Substitutions in a minibinder against a winged helix-turn-helix protein

The starting design is a 66-residue helical minibinder that rests its second and third helices against a winged helix-turn-helix domain-containing protein from an uncultured Acetatifactor species.

Target: MSCWCVLKRNECSQNVYRMDNVAIHEKEHMVLLDGNPVELKPMEYSLLLMLVRHPNMVFSREQLLQEVWGDRYFGETRTVDNHIAILRKKLNWSEKIVTVHRVGYKLEVR

Starting design: SNMSKEEKIKRIKEIAAEAKEKAKKNGDKAAFYDALRQIFDIIADDDKDEELLELASDFDDEMAAA

Co-folded model of the target and the binder:
Amino acid sequence: MSCWCVLKRNECSQNVYRMDNVAIHEKEHMVLLDGNPVELKPMEYSLLLMLVRHPNMVFSREQLLQEVWGDRYFGETRTVDNHIAILRKKLNWSEKIVTVHRVGYKLEVR
Amino acid sequence: SNMSKEEKIKRIKEIAAEAKEKAKKNGDKAAFYDALRQIFDIIADDDKDEELLELASDFDDEMAAA
Repeated sequence: MSCWCVLKRNECSQNVYRMDNVAIHEKEHMVLLDGNPVELKPMEYSLLLMLVRHPNMVFSREQLLQEVWGDRYFGETRTVDNHIAILRKKLNWSEKIVTVHRVGYKLEVR
Repeated sequence: SNMSKEEKIKRIKEIAAEAKEKAKKNGDKAAFYDALRQIFDIIADDDKDEELLELASDFDDEMAAA
């Protein structure tokens, strides 16, 4: 269990990320879609947090592996594509998480 | 490809089980990463099949927790 889920020490009661129809209650590890709980597996949740913390920033698959999976992950980058697809479906975010062709992914916020 | 979806599911589960057993004996994360590569190779042209992708995600999340 990494320390990534504690970005703002001593502020966990106020750590709610809101992005369109999704609310993330970081302290409770809880994600709401239109007010209803959504079950995310640990890596799905970690990937979501990475994207919402850096809206409009493009991450390569390799960057996401390093930042989200950590360590010396030996390189099945297709797991990134898989987890992106899962997030798009579970959050109804097919147009919010944008594939930047041959570069990577971003969460688009206007 | 030649494998049916049911055959892919069976093979993916076998690869995952073998990797877990091998990692248990050797204490080695390399078996997990190699298994994940094999699983995605088996999925191959069904890379939008939600059931197959969930199996890969389940294994990846178990690997990360180990």

Helix 2 lies along the target from Tyr73 to Asn82, while helix 3 reaches target Lys41, Met43, Trp69, His83 and Lys89. All structures and binding effects here come from a prediction model, not from laboratory tests. Each design is compared with the baseline, the best design so far. Substituted residues are always the binder's, and their contact partners are the target's.

1. Leu53 packs against target Asn82, and Glu54 forms a salt bridge with Lys41. What do L53I and E54L do in helix 3? Result: The pair is expected to enhance affinity and becomes the baseline. Both new side chains reach target Ile86, so added hydrophobic contact probably outweighs the lost salt bridge.

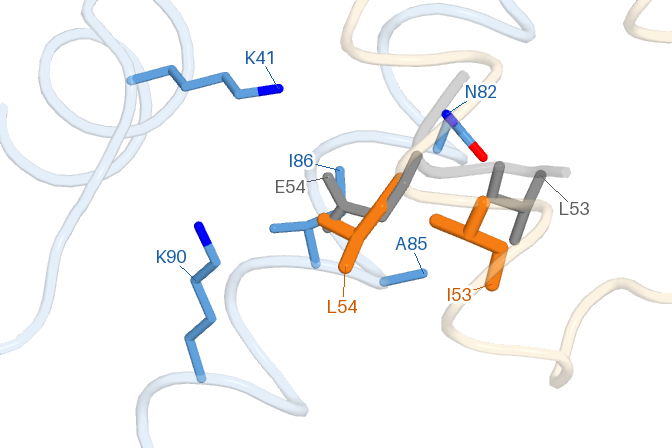
L53I and E54L near target Lys41, Asn82 and Ile86, with old side chains gray, new ones orange and target residues blue. Throughout, dashed lines are the polar contacts of just the one model drawn; only those that persist from model to model count as bonds in the text.

2. Phe40, in helix 2, lies against target Glu76, Arg78, Thr79 and Asn82, while Ile53 touches Asn82 and Ile86. How do F40L and I53L fare? Result: Computed binding goes down sharply, and the model cannot place the binder reliably. Leucine already occupied position 53 at the start, which casts suspicion on F40L without isolating it.

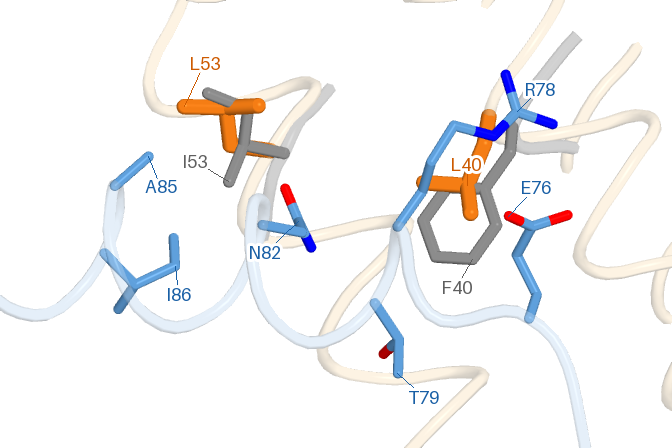
F40L and I53L beside target Arg78, Asn82 and Ile86.

3. Phe40 covers that same patch, and Ala44, in a loop, has no lasting target contact. What follows from F40L with A44R? Result: The combination is predicted to be very harmful. No dependable complex emerges, so contacts cannot show which substitution is responsible.

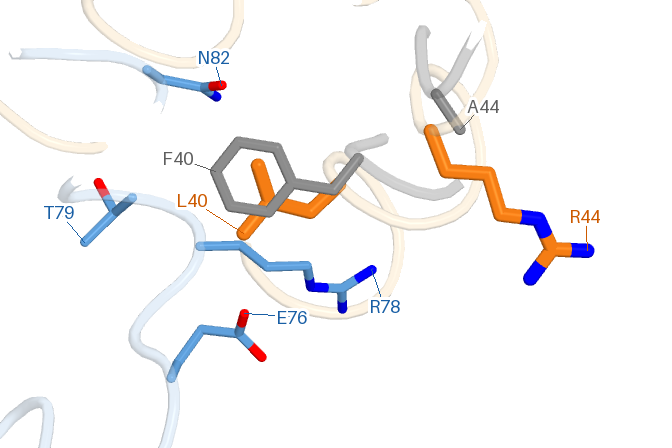
F40L and A44R with target Glu76, Arg78, Thr79 and Asn82.

4. Tyr33, in helix 2, rests on target Tyr73, Phe74 and Gly75 and hydrogen-bonds to the Phe74 backbone. What happens when Y33E accompanies F40M at the Glu76–Asn82 patch? Result: They are expected to reduce affinity greatly, leaving the placement uncertain. Removing two aromatic rings together may cost too much packing.

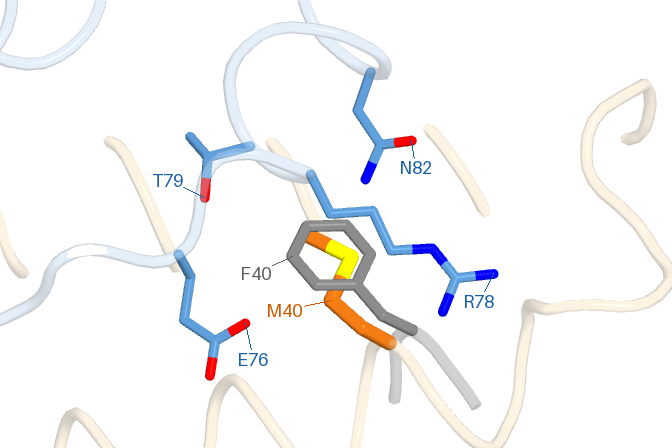
F40M beside target Glu76, Arg78, Thr79 and Asn82.

5. In helix 3, Glu50 leans on target Lys89, Ile53 touches Asn82 and Ile86, and Ala64 grazes Met43 and Trp69. What do E50L, I53L and A64M bring? Result: Computed binding goes up substantially, and all three enter the baseline. Leu50 packs against target Ile86 and Lys89, Leu53 adds Ala85 and Lys89, and Met64 reaches Tyr73 and Phe74. More nonpolar contact at both ends of the helix is the likely reason, though individual contributions are unknown.

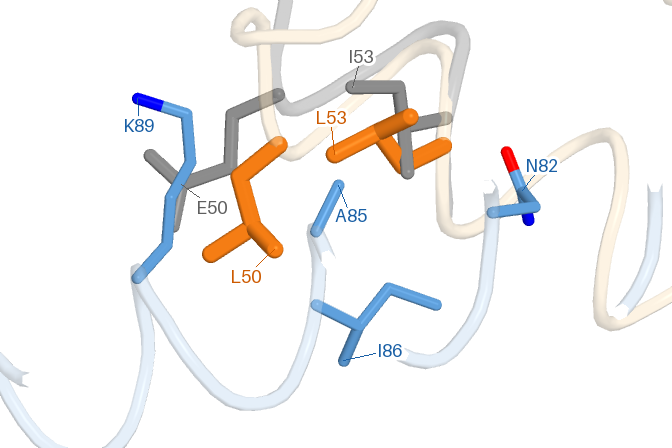
I53L and E50L with target Ala85, Ile86 and Lys89.

6. Asp28, in a loop, makes no consistent target contact, while Phe40 still meets Glu76, Arg78, Thr79 and Asn82. How does the baseline take D28T and F40L? Result: The pair is predicted to be strongly harmful. Leu40 keeps the same partners and Thr28 finds none, so their contacts explain little. Elsewhere, the binder loses some packing along target Phe74 to Glu76, which may contribute.

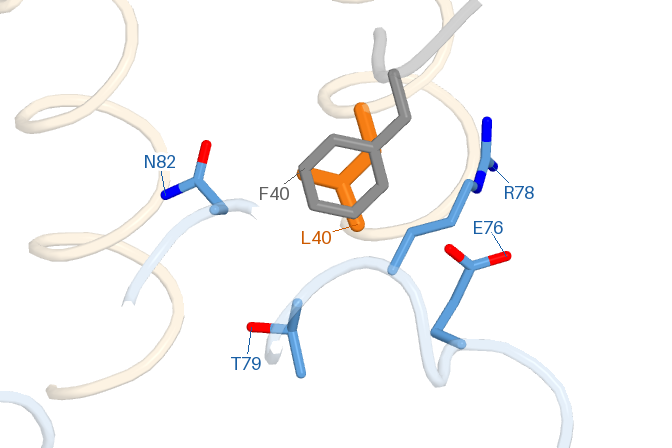
F40L against target Glu76, Arg78, Thr79 and Asn82.

7. Loop residue Lys48 makes a backbone hydrogen bond to target Lys89, while Phe40 and Leu53 both pack against Asn82 and nearby residues. What is the effect of F40K, K48Q and L53Q? Result: Computed binding goes down steeply, with no trustworthy binding geometry. Two hydrophobic side chains become polar, and Lys40 could also repel target Arg78.

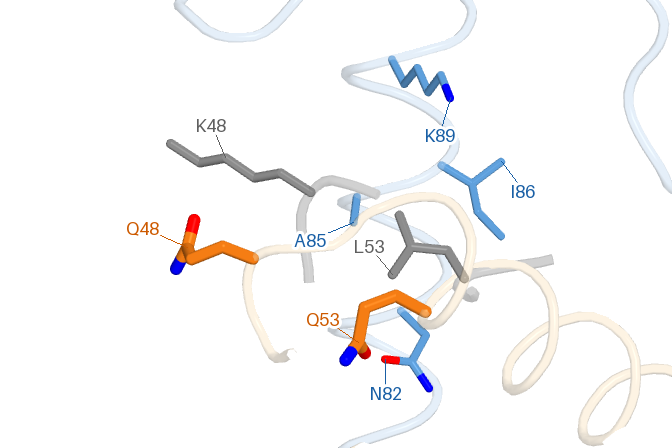
L53Q and K48Q near target Asn82, Ile86 and Lys89.

8. Tyr33 now lies on target Gly75 and Glu76, and Phe40 keeps its usual partners. What do Y33H and F40D do? Result: They are expected to reduce affinity severely, and the binder's position is unresolved. Aspartate might seem to suit target Arg78, but it probably cannot replace the ring's nonpolar surface; His33 may share the blame.

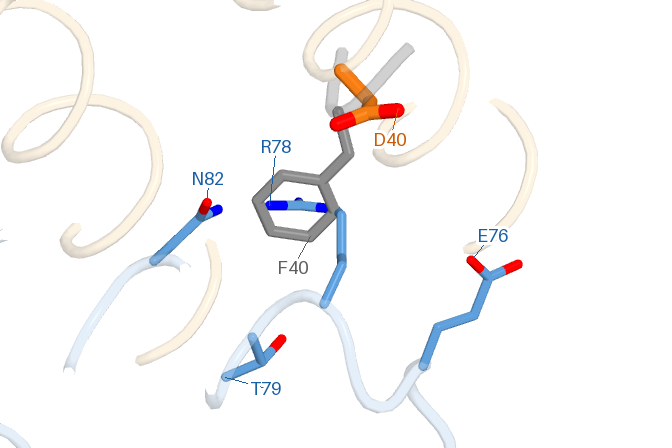
F40D near target Glu76, Arg78, Thr79 and Asn82.

9. Lys48 bonds through its backbone to target Lys89, while Asp60, in helix 3, hydrogen-bonds to Tyr73 and Thr79. How do K48D and D60N compare? Result: Together they are predicted to be helpful and are carried forward. Asp48 keeps the backbone bond and adds a salt bridge to Lys89, plausibly turning repulsion into attraction. Asn60 retains the Tyr73 bond, but its own effect cannot be separated.

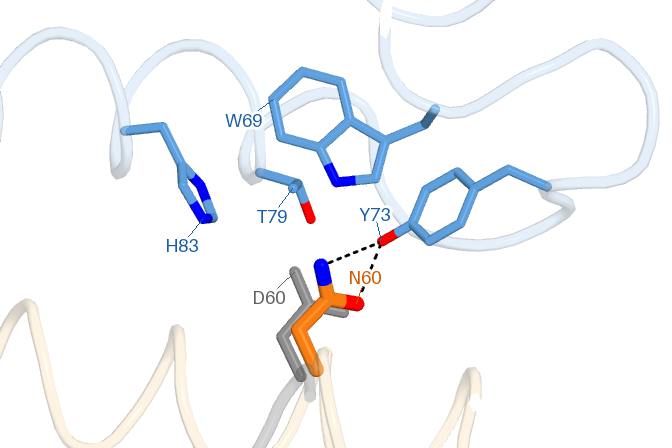
D60N among target Trp69, Tyr73, Thr79 and His83.

10. Leu36, in helix 2, packs against target Glu76, and Ala56, in helix 3, only brushes Asn82. What comes of L36A and A56E? Result: Computed binding goes down markedly. Glu56 gains a salt bridge to target Arg78 and a hydrogen bond to Asn82, but Ala36 loses contact and the binder shifts. The new bonds apparently fail to repay the lost helix 2 contacts.

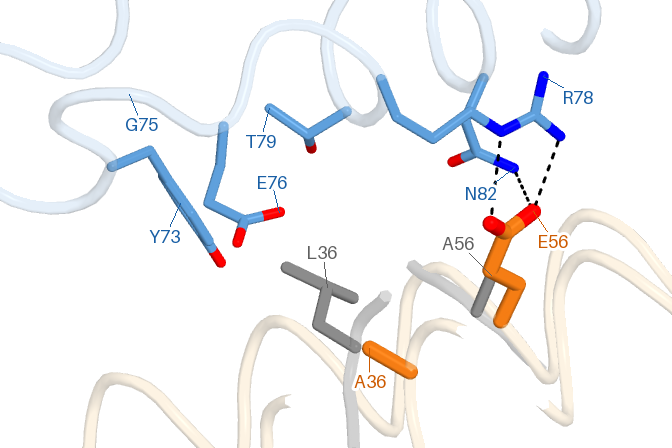
L36A and A56E with target Glu76, Arg78 and Asn82.

11. Leu53 sits against target Asn82, Ala85 and Ile86, with Ala56 at the edge of Asn82. What do L53Y and A56G change? Result: The pair is predicted to be highly harmful, and no reliable placement is found. Tyrosine may be too bulky here, and glycine may loosen the helix.

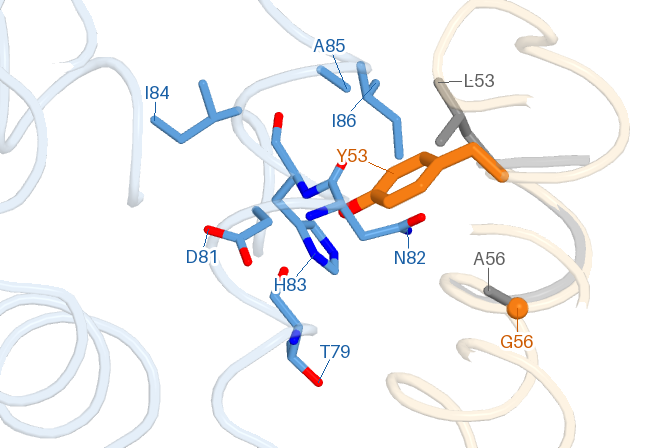
L53Y and A56G laid onto the baseline pose, near target Asn82, Ala85 and Ile86.

12. Phe40 occupies the target's Glu76–Asn82 patch, Asp48 pairs with Lys89, and Leu50 packs against Ile86 and Lys90. How do F40Y, D48L and L50N fare? Result: They are expected to reduce affinity considerably. Tyr40 keeps its packing and adds hydrogen bonds, but Leu48 and Asn50 hardly reach the target. Those losses, with the broken bridge from binder Asp41 to target Arg78, probably dominate.

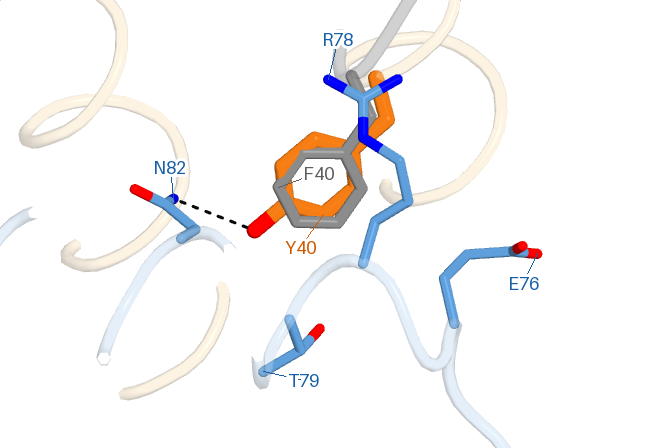
F40Y with target Glu76, Arg78, Thr79 and Asn82.

13. Phe40 touches target Glu76, Arg78, Thr79 and Asn82, and Asn60 hydrogen-bonds to Tyr73. What is predicted for F40L with N60D? Result: Computed binding goes down. Leu40 holds only Arg78 and Asn82, while Asp60 adds bonds to Trp69 and Thr79. Binder Ser57 loses its bonds to target Lys41 and His83, which may help offset those gains.

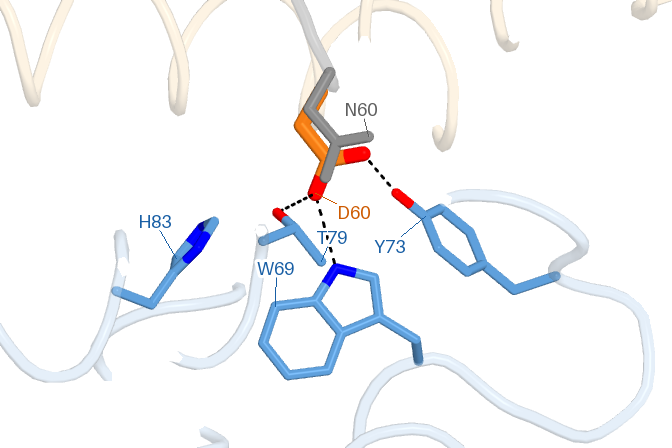
N60D beside target Trp69, Tyr73, Thr79 and His83.

14. Leu36 and Phe40, a helical turn apart, both touch target Glu76. What do L36H and F40L do together? Result: The pair is expected to enhance affinity and joins the baseline. His36 only skims target Tyr73 and Thr79, and Leu40 packs against Glu76, Arg78 and Asn82. Binder Asn60 trades its Tyr73 bond for bonds to Trp69 and Thr79, and binder Ser57 settles against His83. The contacts give no clear cause, but the value of Leu40 seems to depend on accompanying substitutions.

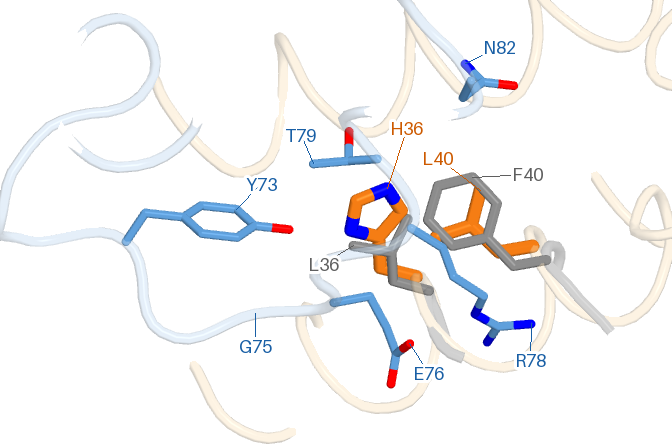
F40L and L36H near target Tyr73, Glu76, Arg78 and Thr79.

15. Asp48 makes a backbone hydrogen bond to target Lys89, and Leu50 covers Ile86 and Lys90. What follows from D48E and L50A? Result: Computed binding goes down a long way. Glu48 keeps the bond and forms a salt bridge with Lys89, but Ala50 loses both packing partners. As in design 12, the missing leucine is a likely cause.

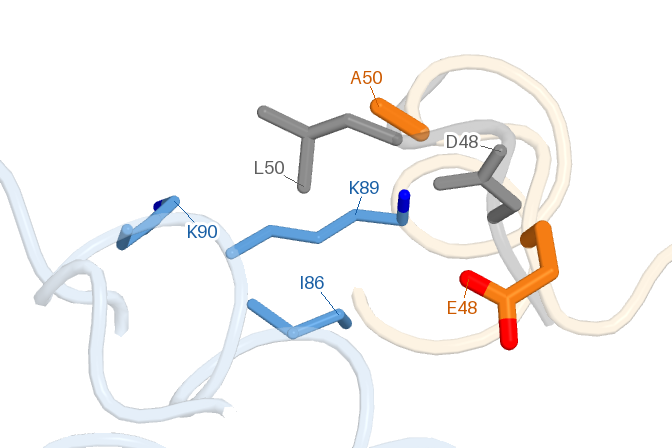
L50A and D48E with target Ile86, Lys89 and Lys90.

16. In helix 3, Ser57 hydrogen-bonds to target Lys41 and His83, and Met64 nestles against Met43, Trp69 and Tyr73. How do S57Q and M64Y fare? Result: They are predicted to be very harmful. Gln57 exchanges Lys41 for Glu44 and reaches Ile86, while Tyr64 retains only Tyr73. Flexible methionine may fit this hydrophobic cluster better than a rigid ring, though Gln57 could also contribute.

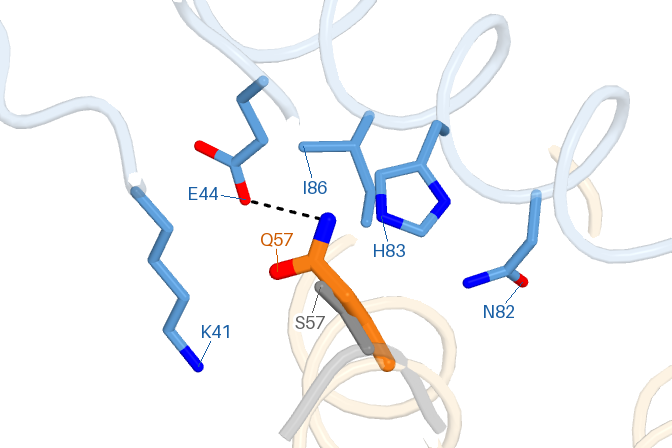
S57Q among target Lys41, Glu44, His83 and Ile86.

17. Leu40 touches target Glu76, Arg78 and Asn82, Leu54 packs against Ile86 and Lys90, and Asp58 pairs with Lys41. What do L40A, L54F and D58L do? Result: They are expected to reduce affinity greatly, and the modelled complex is unreliable. Lost packing, crowding by phenylalanine and a missing salt bridge are all possible causes.

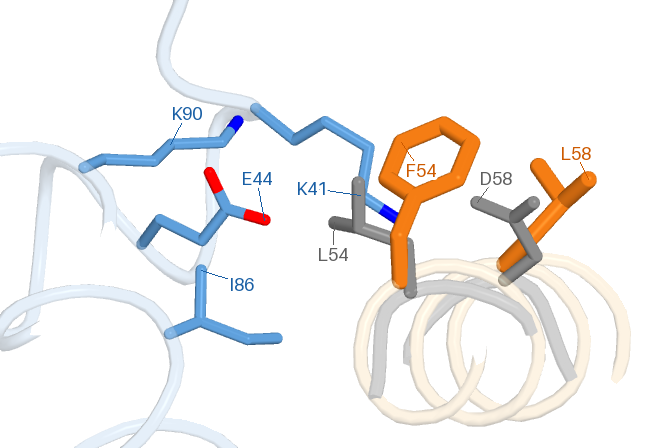
L54F and D58L laid onto the baseline pose, near target Lys41, Ile86 and Lys90.

Design 14 is the best overall, with a confidently modelled interface and computed binding far above the start. It carries L36H, F40L, K48D, E50L, E54L, D60N and A64M.

Final design: SNMSKEEKIKRIKEIAAEAKEKAKKNGDKAAFYDAHRQILDIIADDDDDLELLLLASDFNDEMMAA

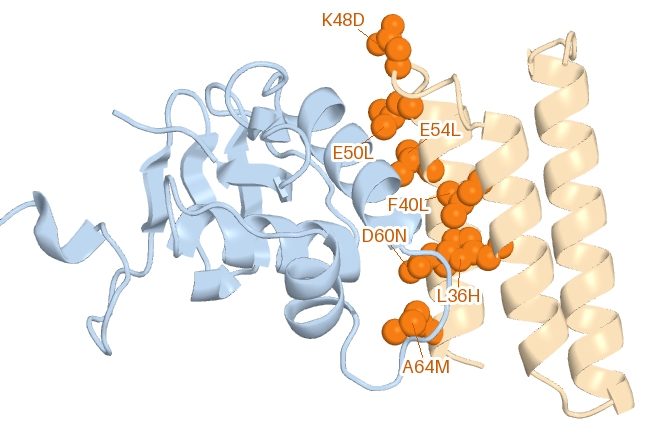
The final complex, with the target pale blue, the binder pale orange and side chains that differ from the start as orange spheres.

The predictions favor hydrophobic contacts at both ends of binder helix 3: leucines at 50, 53 and 54 around target Ile86, and methionine at 64 against Met43, Trp69 and Tyr73. Between them, small polar binder residues Ser57 and Asn60 supply hydrogen bonds. Acidic binder residues suit the target's positive charges, with Asp41 at Arg78, Asp48 near Lys89, and Asp58 and Asp61 at Lys41. In helix 2, they favor Tyr33 against the target's Phe74 loop and a sizeable hydrophobic residue at 40, either phenylalanine or, alongside His36, leucine.

Although these substitutions were tested only in combinations, the predictions argue against charge or alanine at binder position 40, small or polar residues at 50, glutamine or tyrosine at 53, and giving up packing to gain polar bonds.